The target was a thermonuclease family protein from Nocardia, possibly a single domain of it. The site lay across helices, strands and the loops beside them, mixing hydrophobic patches with charged side chains. The binder was a 118-residue nanobody, numbered sequentially along its chain rather than by an antibody scheme. All structures and outcomes were computed, and none was measured by experiment.

Target sequence: MSRVIDGDTVAILRDSSEVKIRMLGLDTPETEDPRTPVQCFGAEAAHHATALLAHKRVLVRPDPSQDRTDRYGRLLAYVWVDGALFNLDQIAQGFGYEYTYSPSHPYRYQREFHAAARYARAHDLGLWSPATCNGVTD

Starting nanobody: QVQLVESGGGLVQAGGSLRLSCAASGSKNKTLFMGWYRQAPGKERELVAAIITSVGAAYYADSVKGRFTISRDNAKNTVYLQMNSLKPEDTAVYYCAALYEYDLDRYWGQGTQVTVSS

Predicted starting complex, target first:
């Protein structure tokens, strides 16, 4: 079972333990950091993730070229739901930014995620719209 | 076994048009991403145009925007690249590429040469 923490972070239950998953290549506006204000479009990104992922079976696959976990112990992974690569879809619809942690060692799908980001920006989707954030979420 | 077969390349004068096609076969899964890369002599392979299947989105590199149109025939698992107003700098080997559902691999065609003379 998946639980959505925010637009780029979910949790699954494994043997009564929660495992947090940070979606590779995706950076959605922040909603759950108590040290920062909720960013523009953060609630929308989390809501969209909830509508698509909550209570669904997902496939979670790490990228062998990247660290397996981040410094907070979250699993770094790609998430598929109903055949779709959710990390890519969030970017393509304007619910988050493409994110590359190490430009000299990019994750496997960086080129495709960049294409998705360029598409979302060019079509004023989601956070890119002048009616929402005009590309500025902080 | 996944196979991507490109066709439609050739020699054309500047200002002319070509239509590339790429037929995908050999997987029971649907594509997530299908697109065209190109590689000019002495340059790195670059993404030119693509369809992000899950949202039906068409991406274009800035260098081809307004001149190239990508489309897809879902029933035939085929993508097309209509290339109009061709320039000598469009000369390259054009490669079809695909990502599939549940699959981490990126698949490539063998490439088709496009040559634009002045």
């Amino acid at each position: 079972m998946s639980r959505v923490i925010d637009g780029d972070t979910v949790a699954i239950l494994r043997d009564s333990s929660e495992v947090k998953i940070r979606m590779l290549g995706l950076d959605t506006p922040e909603t759950e950091d108590p040290r920062t204000p909720v960013q523009c479009f953060g609630a929308e990104a989390a809501h969209h993730a909830t509508a698509l992922l909550a209570h669904k079976r997902v496939l979670v696959r790490p990228d062998p070229s990247q660290d397996r976990t981040d410094r907070y112990g979250r699993l770094l992974a790609y998430v598929w739901v109903d055949g779709a690569l959710f990390n890519l879809d969030q970017i393509a619809q304007g619910f988050g930014y493409e994110y590359t942690y190490s430009p000299s060692h990019p994750y496997r799908y960086q080129r495709e995620f960049h294409a998705a980001a360029r598409y979302a920006r060019a079509h004023d989707l989601g956070l890119w719209s002048p009616a929402t954030c005009n590309g500025v979420t902080d | 076994q996944v196979q991507l077969v490109e066709s439609g390349g050739g020699l054309v004068q500047a200002g002319g048009s070509l239509r590339l096609s790429c037929a995908a076969s050999g997987s029971k899964n649907k594509t997530l991403f299908m697109g065209w890369y190109r590689q000019a002599p002495g340059k790195e392979r670059e993404l030119v145009a693509a369809i992000i299947t899950s949202v039906g989105a068409a991406y274009y590199a800035d260098s081809v925007k307004g001149r190239f149109t990508i489309s897809r025939d879902n029933a035939k698992n085929t993508v097309y690249l209509q290339m109009n107003s061709l320039k000598p700098e469009d000369t390259a080997v054009y490669y079809c590429a695909a990502l599939y559902e549940y699959d981490l691999d990126r698949y490539w065609g063998q490439g088709t040469q496009v040559t634009v003379s002045s």

In the starting model, the binder's Phe33, Tyr37, Leu99 and Arg106 surrounded the target's Glu112. CDR2 and the adjoining framework lay along the helical surface bearing Leu88, Asp89 and Ala115 to Tyr119, while CDR3 reached the target's Gly83 and Tyr109. Each mutant was compared with the incumbent, the best design up to that point.

For lysine in place of Leu99 with valine in place of Arg106, predicted binding was far lower. Leu99 had rested against the target's Tyr109 and Glu112, while Arg106 had formed a salt bridge to Glu112 and a hydrogen bond to the Arg108 backbone. The mutant could not be placed reliably. Burying a charge or losing those polar links could each have been responsible.

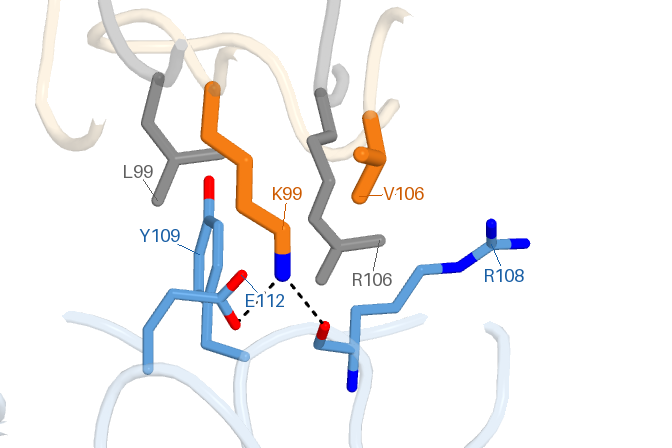
Lysine in place of Leu99 and valine in place of Arg106 near the target's Arg108, Tyr109 and Glu112, with old side chains gray, new ones orange and target residues blue. The close-ups each come from a single predicted structure, whose polar contacts are dashed; only those that persist from model to model count as bonds in the text.

The mutant with histidine in place of Phe33 and asparagine in place of Tyr59 behaved as a compromised binder in the prediction. His33 still lay against the target's Glu112. Asn59 hydrogen-bonded to the backbone of the target's Ala115 but lacked the tyrosine's contact with Arg118. The binder's Leu32 also reached the target's Leu88, yet the gains apparently did not offset the smaller, more polar side chains.

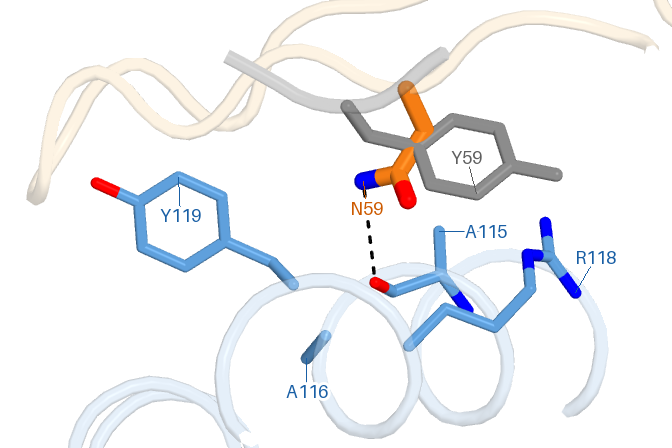
Asparagine in place of Tyr59, with the target's Ala115, Arg118 and Tyr119.

The computed outcome of leucine in place of Phe33 with tyrosine in place of Ser54 was a greatly destabilized complex. No dependable pose emerged. The pair removed both the ring lying on the target's Glu112 and the serine that hydrogen-bonded to its Asp89, and the harm could not be assigned to either.

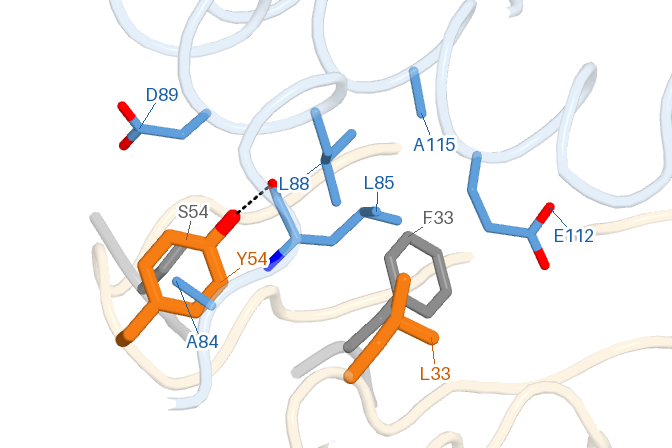
Tyrosine in place of Ser54 and leucine in place of Phe33, with the target's Leu88, Asp89 and Glu112.

Glutamine in place of Ala57, together with glutamine in place of Asp105, rendered the modelled binder far less sticky. Ala57 had sat against the target's Tyr119, whereas Asp105 only grazed Arg108 and Tyr109. Crowding at position 57 seemed the likelier cause, although there was no trustworthy pose to confirm it.

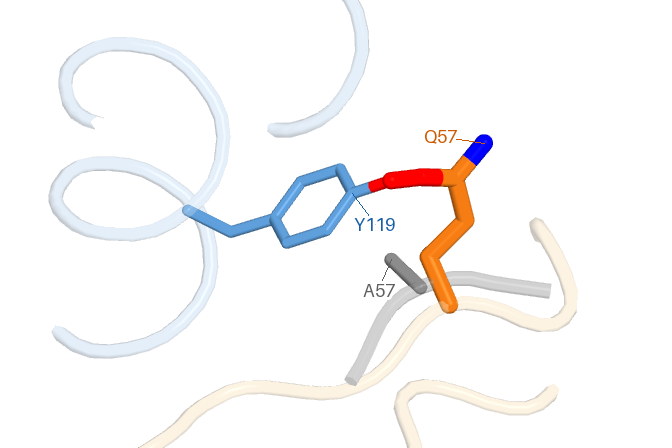
Glutamine in place of Ala57, beside the target's Tyr119.

Lysine in place of Phe33 with isoleucine in place of Tyr102 was expected to weaken the complex severely. Tyr102 had touched the target's Leu59 and Gly83 and hydrogen-bonded to the Gly83 backbone, which an isoleucine side chain cannot do. Lysine might have paired with the target's Glu112, but offered no flat ring to cover it. The mutant's position remained uncertain.

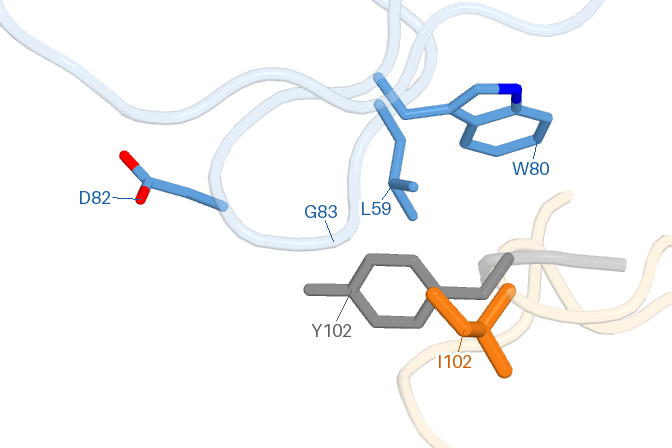
Isoleucine in place of Tyr102, with the target's Leu59, Trp80 and Gly83.

For isoleucine in place of Glu101 with glutamate in place of Arg106, predicted binding was much lower. Glu101 had lain on the target's Gly83. The charge reversal at position 106 would have set one acid beside another, the target's Glu112, making repulsion a plausible explanation. No credible pose was available to check it.

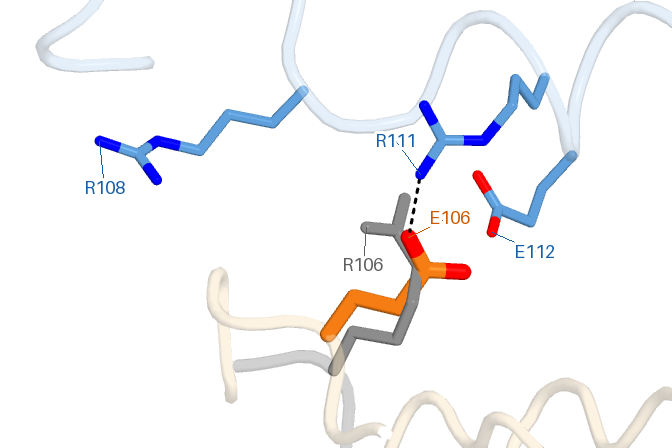
Glutamate in place of Arg106, with the target's Arg108, Arg111 and Glu112.

The mutant with isoleucine in place of both Leu32 and Leu104 behaved as an improved binder in the prediction. Leu32 had hardly met the target, whereas Ile32 packed against its Leu85. Ile104 kept the contacts with the target's Tyr78 and Tyr109, including a hydrogen bond from its own backbone, and added Arg108. Moving the side-chain branch seemed to improve the fit at one or both positions. Both replacements entered the incumbent.

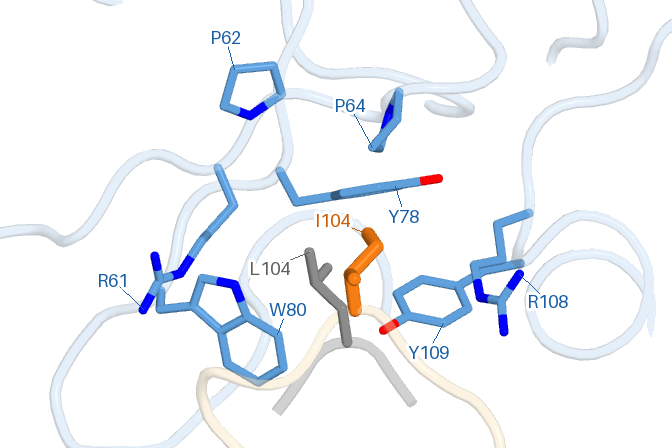
Isoleucine in place of Leu104, with the target's Tyr78, Arg108 and Tyr109.

The computed outcome of threonine in place of both Ile104 and Arg106 was an essentially unchanged complex. Thr106 gave up the salt bridge to the target's Glu112, while Thr104 shifted onto Arg61 and Trp80 and used its backbone to bond to Arg108 as well as Tyr109. Elsewhere, the binder's Tyr102 moved from the target's Leu59 toward Asp82, Ile32 and Leu99 lost some packing, and Lys65 approached the like-charged target Arg118. The rearranged pose apparently compensated, so Arg106 was not indispensable. The incumbent stayed.

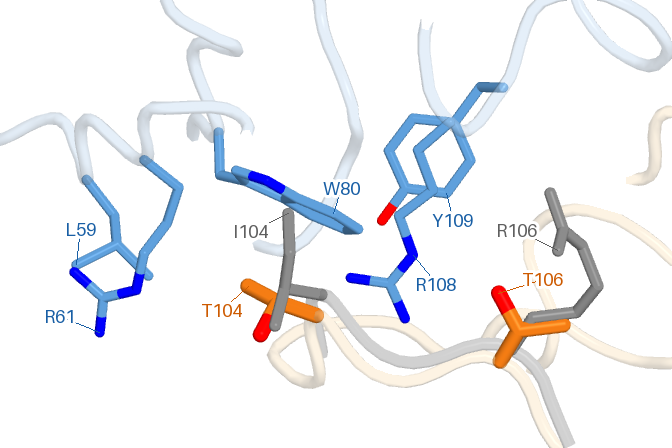
Threonine in place of Ile104 and Arg106, with the old binder laid onto the new pose and the target's Arg61, Trp80, Arg108 and Tyr109.

Arginine in place of Tyr59, together with alanine in place of Arg106, rendered the modelled binder much less sticky. It found no reliable placement. Arg59 would have faced the target's Arg118, a likely source of repulsion, and alanine could not preserve the salt bridge to Glu112.

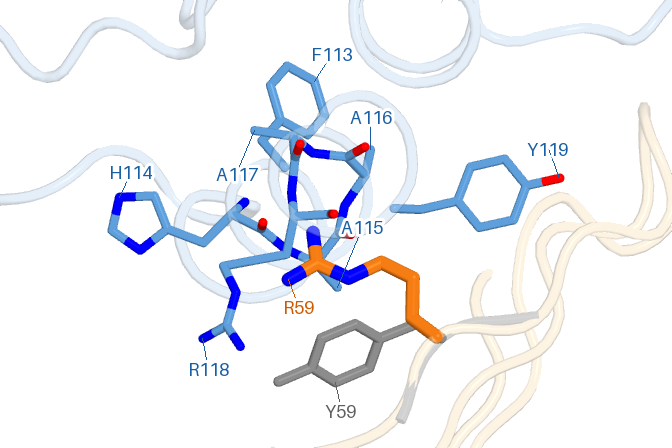
Arginine in place of Tyr59, laid onto the earlier design's pose, with the target's Ala115, Arg118 and Tyr119.

Arginine in place of Ser54 with aspartate in place of Tyr59 was expected to leave the complex about as strong as before. Arg54 exchanged a hydrogen bond to the target's Asp89 for a salt bridge and also touched Ala84. Asp59 kept the packing on the target's Ala115 and Arg118 and formed a salt bridge with the latter. The binder's Val55 lost contact with Asp89. The cost of stripping water from the charges may have cancelled their attraction, and neither replacement was kept.

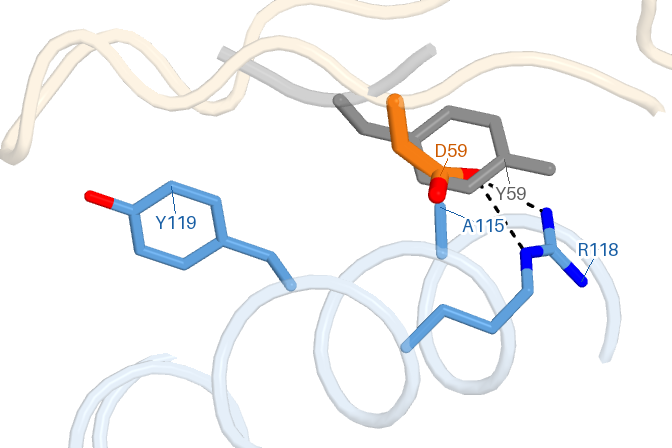
Aspartate in place of Tyr59, with the target's Ala115, Arg118 and Tyr119.

For lysine in place of Phe33 with glutamate in place of Leu99, predicted binding was far lower. Both original side chains had made nonpolar contact with the target's Glu112, and Leu99 also with Tyr109. The mutant had no convincing pose, which suggested that this patch tolerated added charges poorly, perhaps especially an acid next to Glu112.

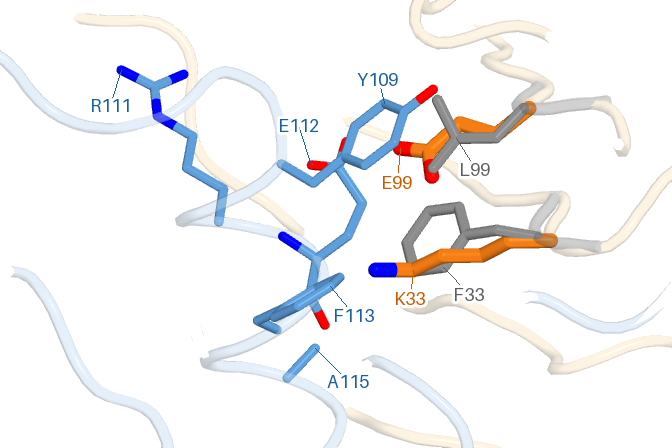
Glutamate in place of Leu99 and lysine in place of Phe33, laid onto the earlier design's pose, with the target's Tyr109 and Glu112.

The mutant with alanine in place of Ser54 and phenylalanine in place of Tyr102 behaved as a poorer binder in the prediction. Each replacement removed a hydroxyl. Ala54 touched the target's Asp89 without hydrogen-bonding to it. Phe102 touched Gly83 but lost the bond to its backbone and the packing on Leu59 and Trp80, while the binder's Val55 slid from Asp89 to Ala92. Either lost hydrogen bond could have contributed.

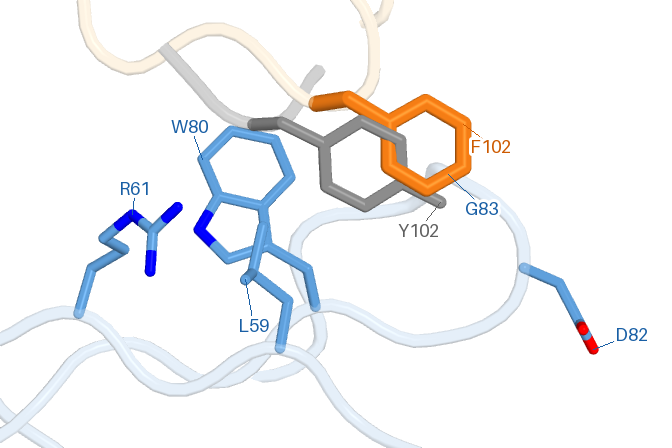
Phenylalanine in place of Tyr102, with the target's Leu59, Trp80 and Gly83.

The computed outcome of phenylalanine in place of Leu99 was a complex of about the same stability. The ring retained the contacts with the target's Tyr109 and Glu112 and extended to Leu88. There appeared to be room for a larger hydrophobic group but little reward for it, and leucine remained.

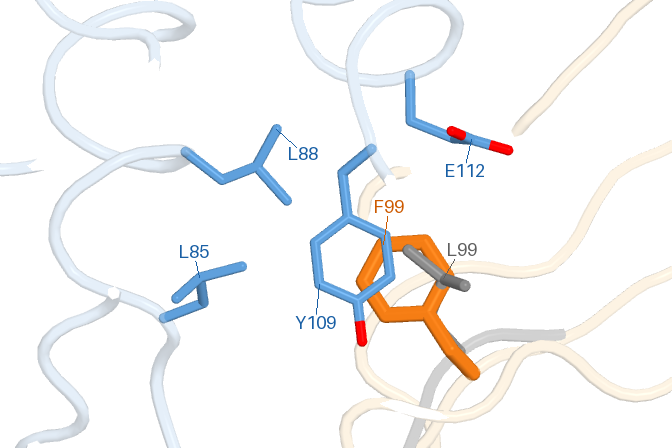
Phenylalanine in place of Leu99, with the target's Leu88, Tyr109 and Glu112.

Glycine in place of Tyr102 rendered the modelled binder stickier. The tyrosine's packing on the target's Leu59 and Trp80 and its hydrogen bond to Gly83 disappeared, leaving only glancing contacts, while the binder's Ile32 gained the target's Ala84. These contacts did not readily explain the gain. Glycine may have let CDR3 settle into a shape that bulkier residues hindered. The mutant became the incumbent.

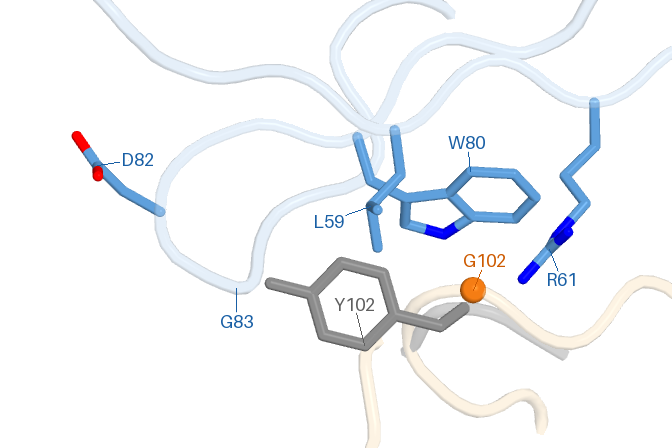
Glycine in place of Tyr102, with the target's Leu59, Arg61, Trp80 and Gly83.

Methionine in place of Ile104 was expected to leave the complex much as it was. It kept the target's Tyr78 and the hydrogen bonds from its backbone to Arg108 and Tyr109, trading packing on Pro64 and Arg108 for Arg61 and Tyr109. The binder's Ile32 and Ser54 lost the target's Ala84, and Glu101 lost Trp80. The flexible side chain seemed simply to redistribute contacts, and isoleucine stayed.

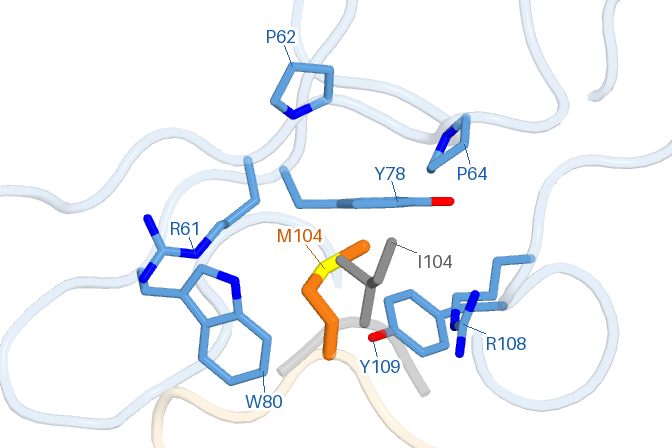
Methionine in place of Ile104, with the target's Arg61, Pro64, Tyr78, Arg108 and Tyr109.

For isoleucine in place of Thr53 with asparagine in place of Asp105, predicted binding was higher. Neither residue at position 53 made a lasting contact with the target. Asp105 had by then formed a salt bridge with the target's Arg108, which Asn105 only brushed. The contacts therefore did not account for the improvement, and an effect on loop shape was only a possibility. Both replacements were carried forward.

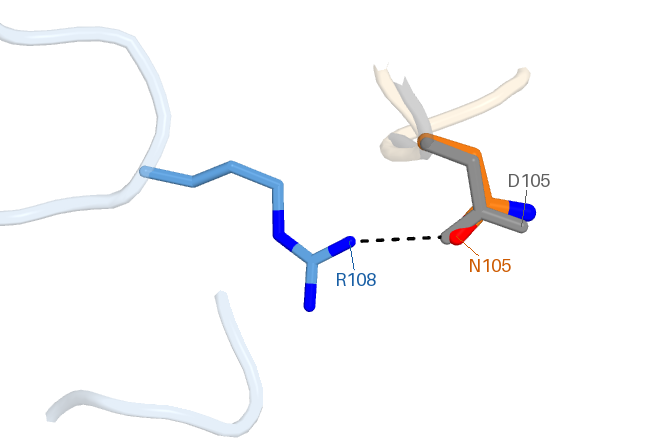
Asparagine in place of Asp105, beside the target's Arg108.

The mutant with leucine in place of Ile52 and serine in place of Ile104 behaved as a badly compromised binder in the prediction. Ile52 had nestled against the target's Leu88 and Ala116, and Ile104 against Arg61, Pro64, Tyr78 and Arg108. No pose could be trusted. Serine may have been too small where threonine had sufficed, or leucine may have been the wrong shape at position 52.

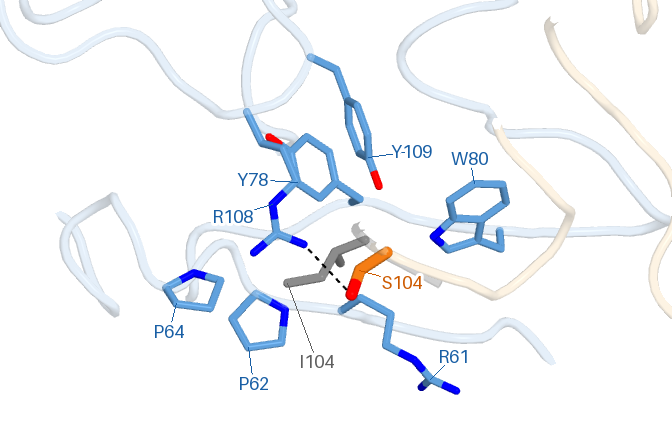
Serine in place of Ile104, with the target's Arg61, Pro64, Tyr78 and Arg108.

The computed outcome of aspartate in place of Tyr59 with glutamate in place of Asp103 was a complex of similar stability. Asp59 again formed a salt bridge with the target's Arg118, and now also touched Tyr119 and hydrogen-bonded to its backbone. Glu103 kept the bond from its own backbone to the target's Tyr109, which needed no particular side chain. The backbone of the binder's Tyr60 bonded to Arg118, but Arg106 drew near the like-charged target Arg111, possibly offsetting the gains. The incumbent stayed.

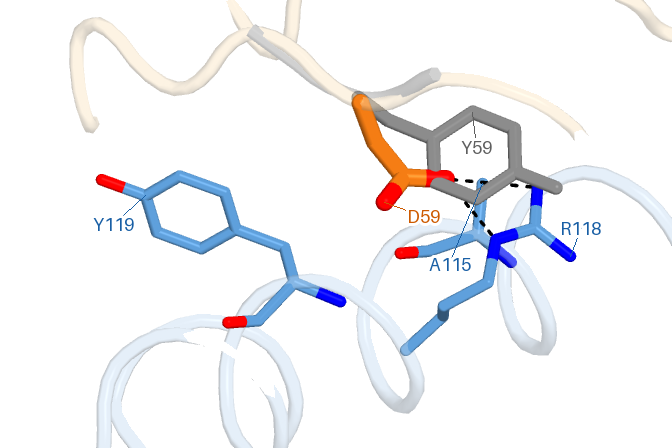
Aspartate in place of Tyr59, with the target's Ala115, Arg118 and Tyr119.

The best design overall carried Ile32, Ile53, Gly102, Ile104 and Asn105. It was predicted to bind far better than the starting nanobody, with a confidently modelled interface.

Final nanobody: QVQLVESGGGLVQAGGSLRLSCAASGSKNKTIFMGWYRQAPGKERELVAAIIISVGAAYYADSVKGRFTISRDNAKNTVYLQMNSLKPEDTAVYYCAALYEGDINRYWGQGTQVTVSS

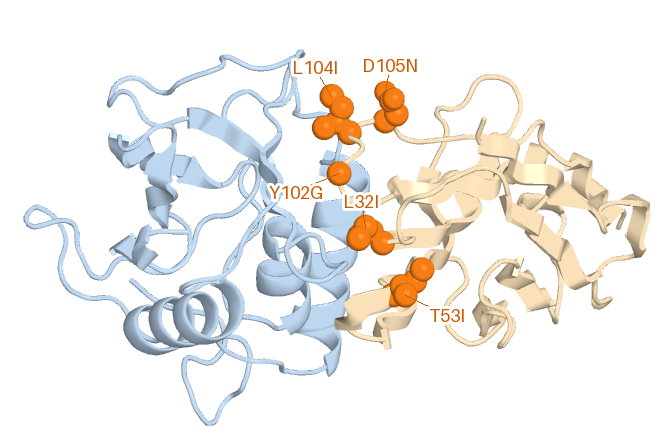
The whole final complex, with the target pale blue, the binder pale orange and the side chains that differ from the start as orange spheres.

Around the target's Glu112, the predictions favored keeping the binder's Phe33, the hydrogen-bonding Tyr37 and a hydrophobic leucine or phenylalanine at position 99. Arg106 was the safest choice for the salt bridge, since its loss was tolerated only in the rearranged double-threonine mutant. Along the helices, they favored retaining Ile52, Val55 and a small Ala57, with serine or arginine at position 54 bonding to the target's Asp89, and tyrosine or aspartate at position 59 facing its Arg118.

On the strand and loop side, they favored Ile32 against the target's Trp80 and Ala84, and glycine at position 102. In the final model, that glycine's backbone bonded to the target's Arg61, and the binder's Glu101 had taken over the former tyrosine's contacts with Leu59, Trp80 and Gly83. The backbone at binder positions 103 and 104 held the target's Tyr109, with isoleucine at 104 packing on Pro64 and Tyr78, although methionine served about as well. Ile53 and Asn105 were favored as a pair, for reasons that remained unclear.

The predictions argued against charges at binder positions 33 and 99, an acid at 106, arginine at 59, added bulk at 57 and serine at 104, though each warning came from double mutants. They also gave no reason to chase salt bridges for their own sake, since the mutants that gained them only matched the incumbent, and one that lost a bridge was predicted to surpass it.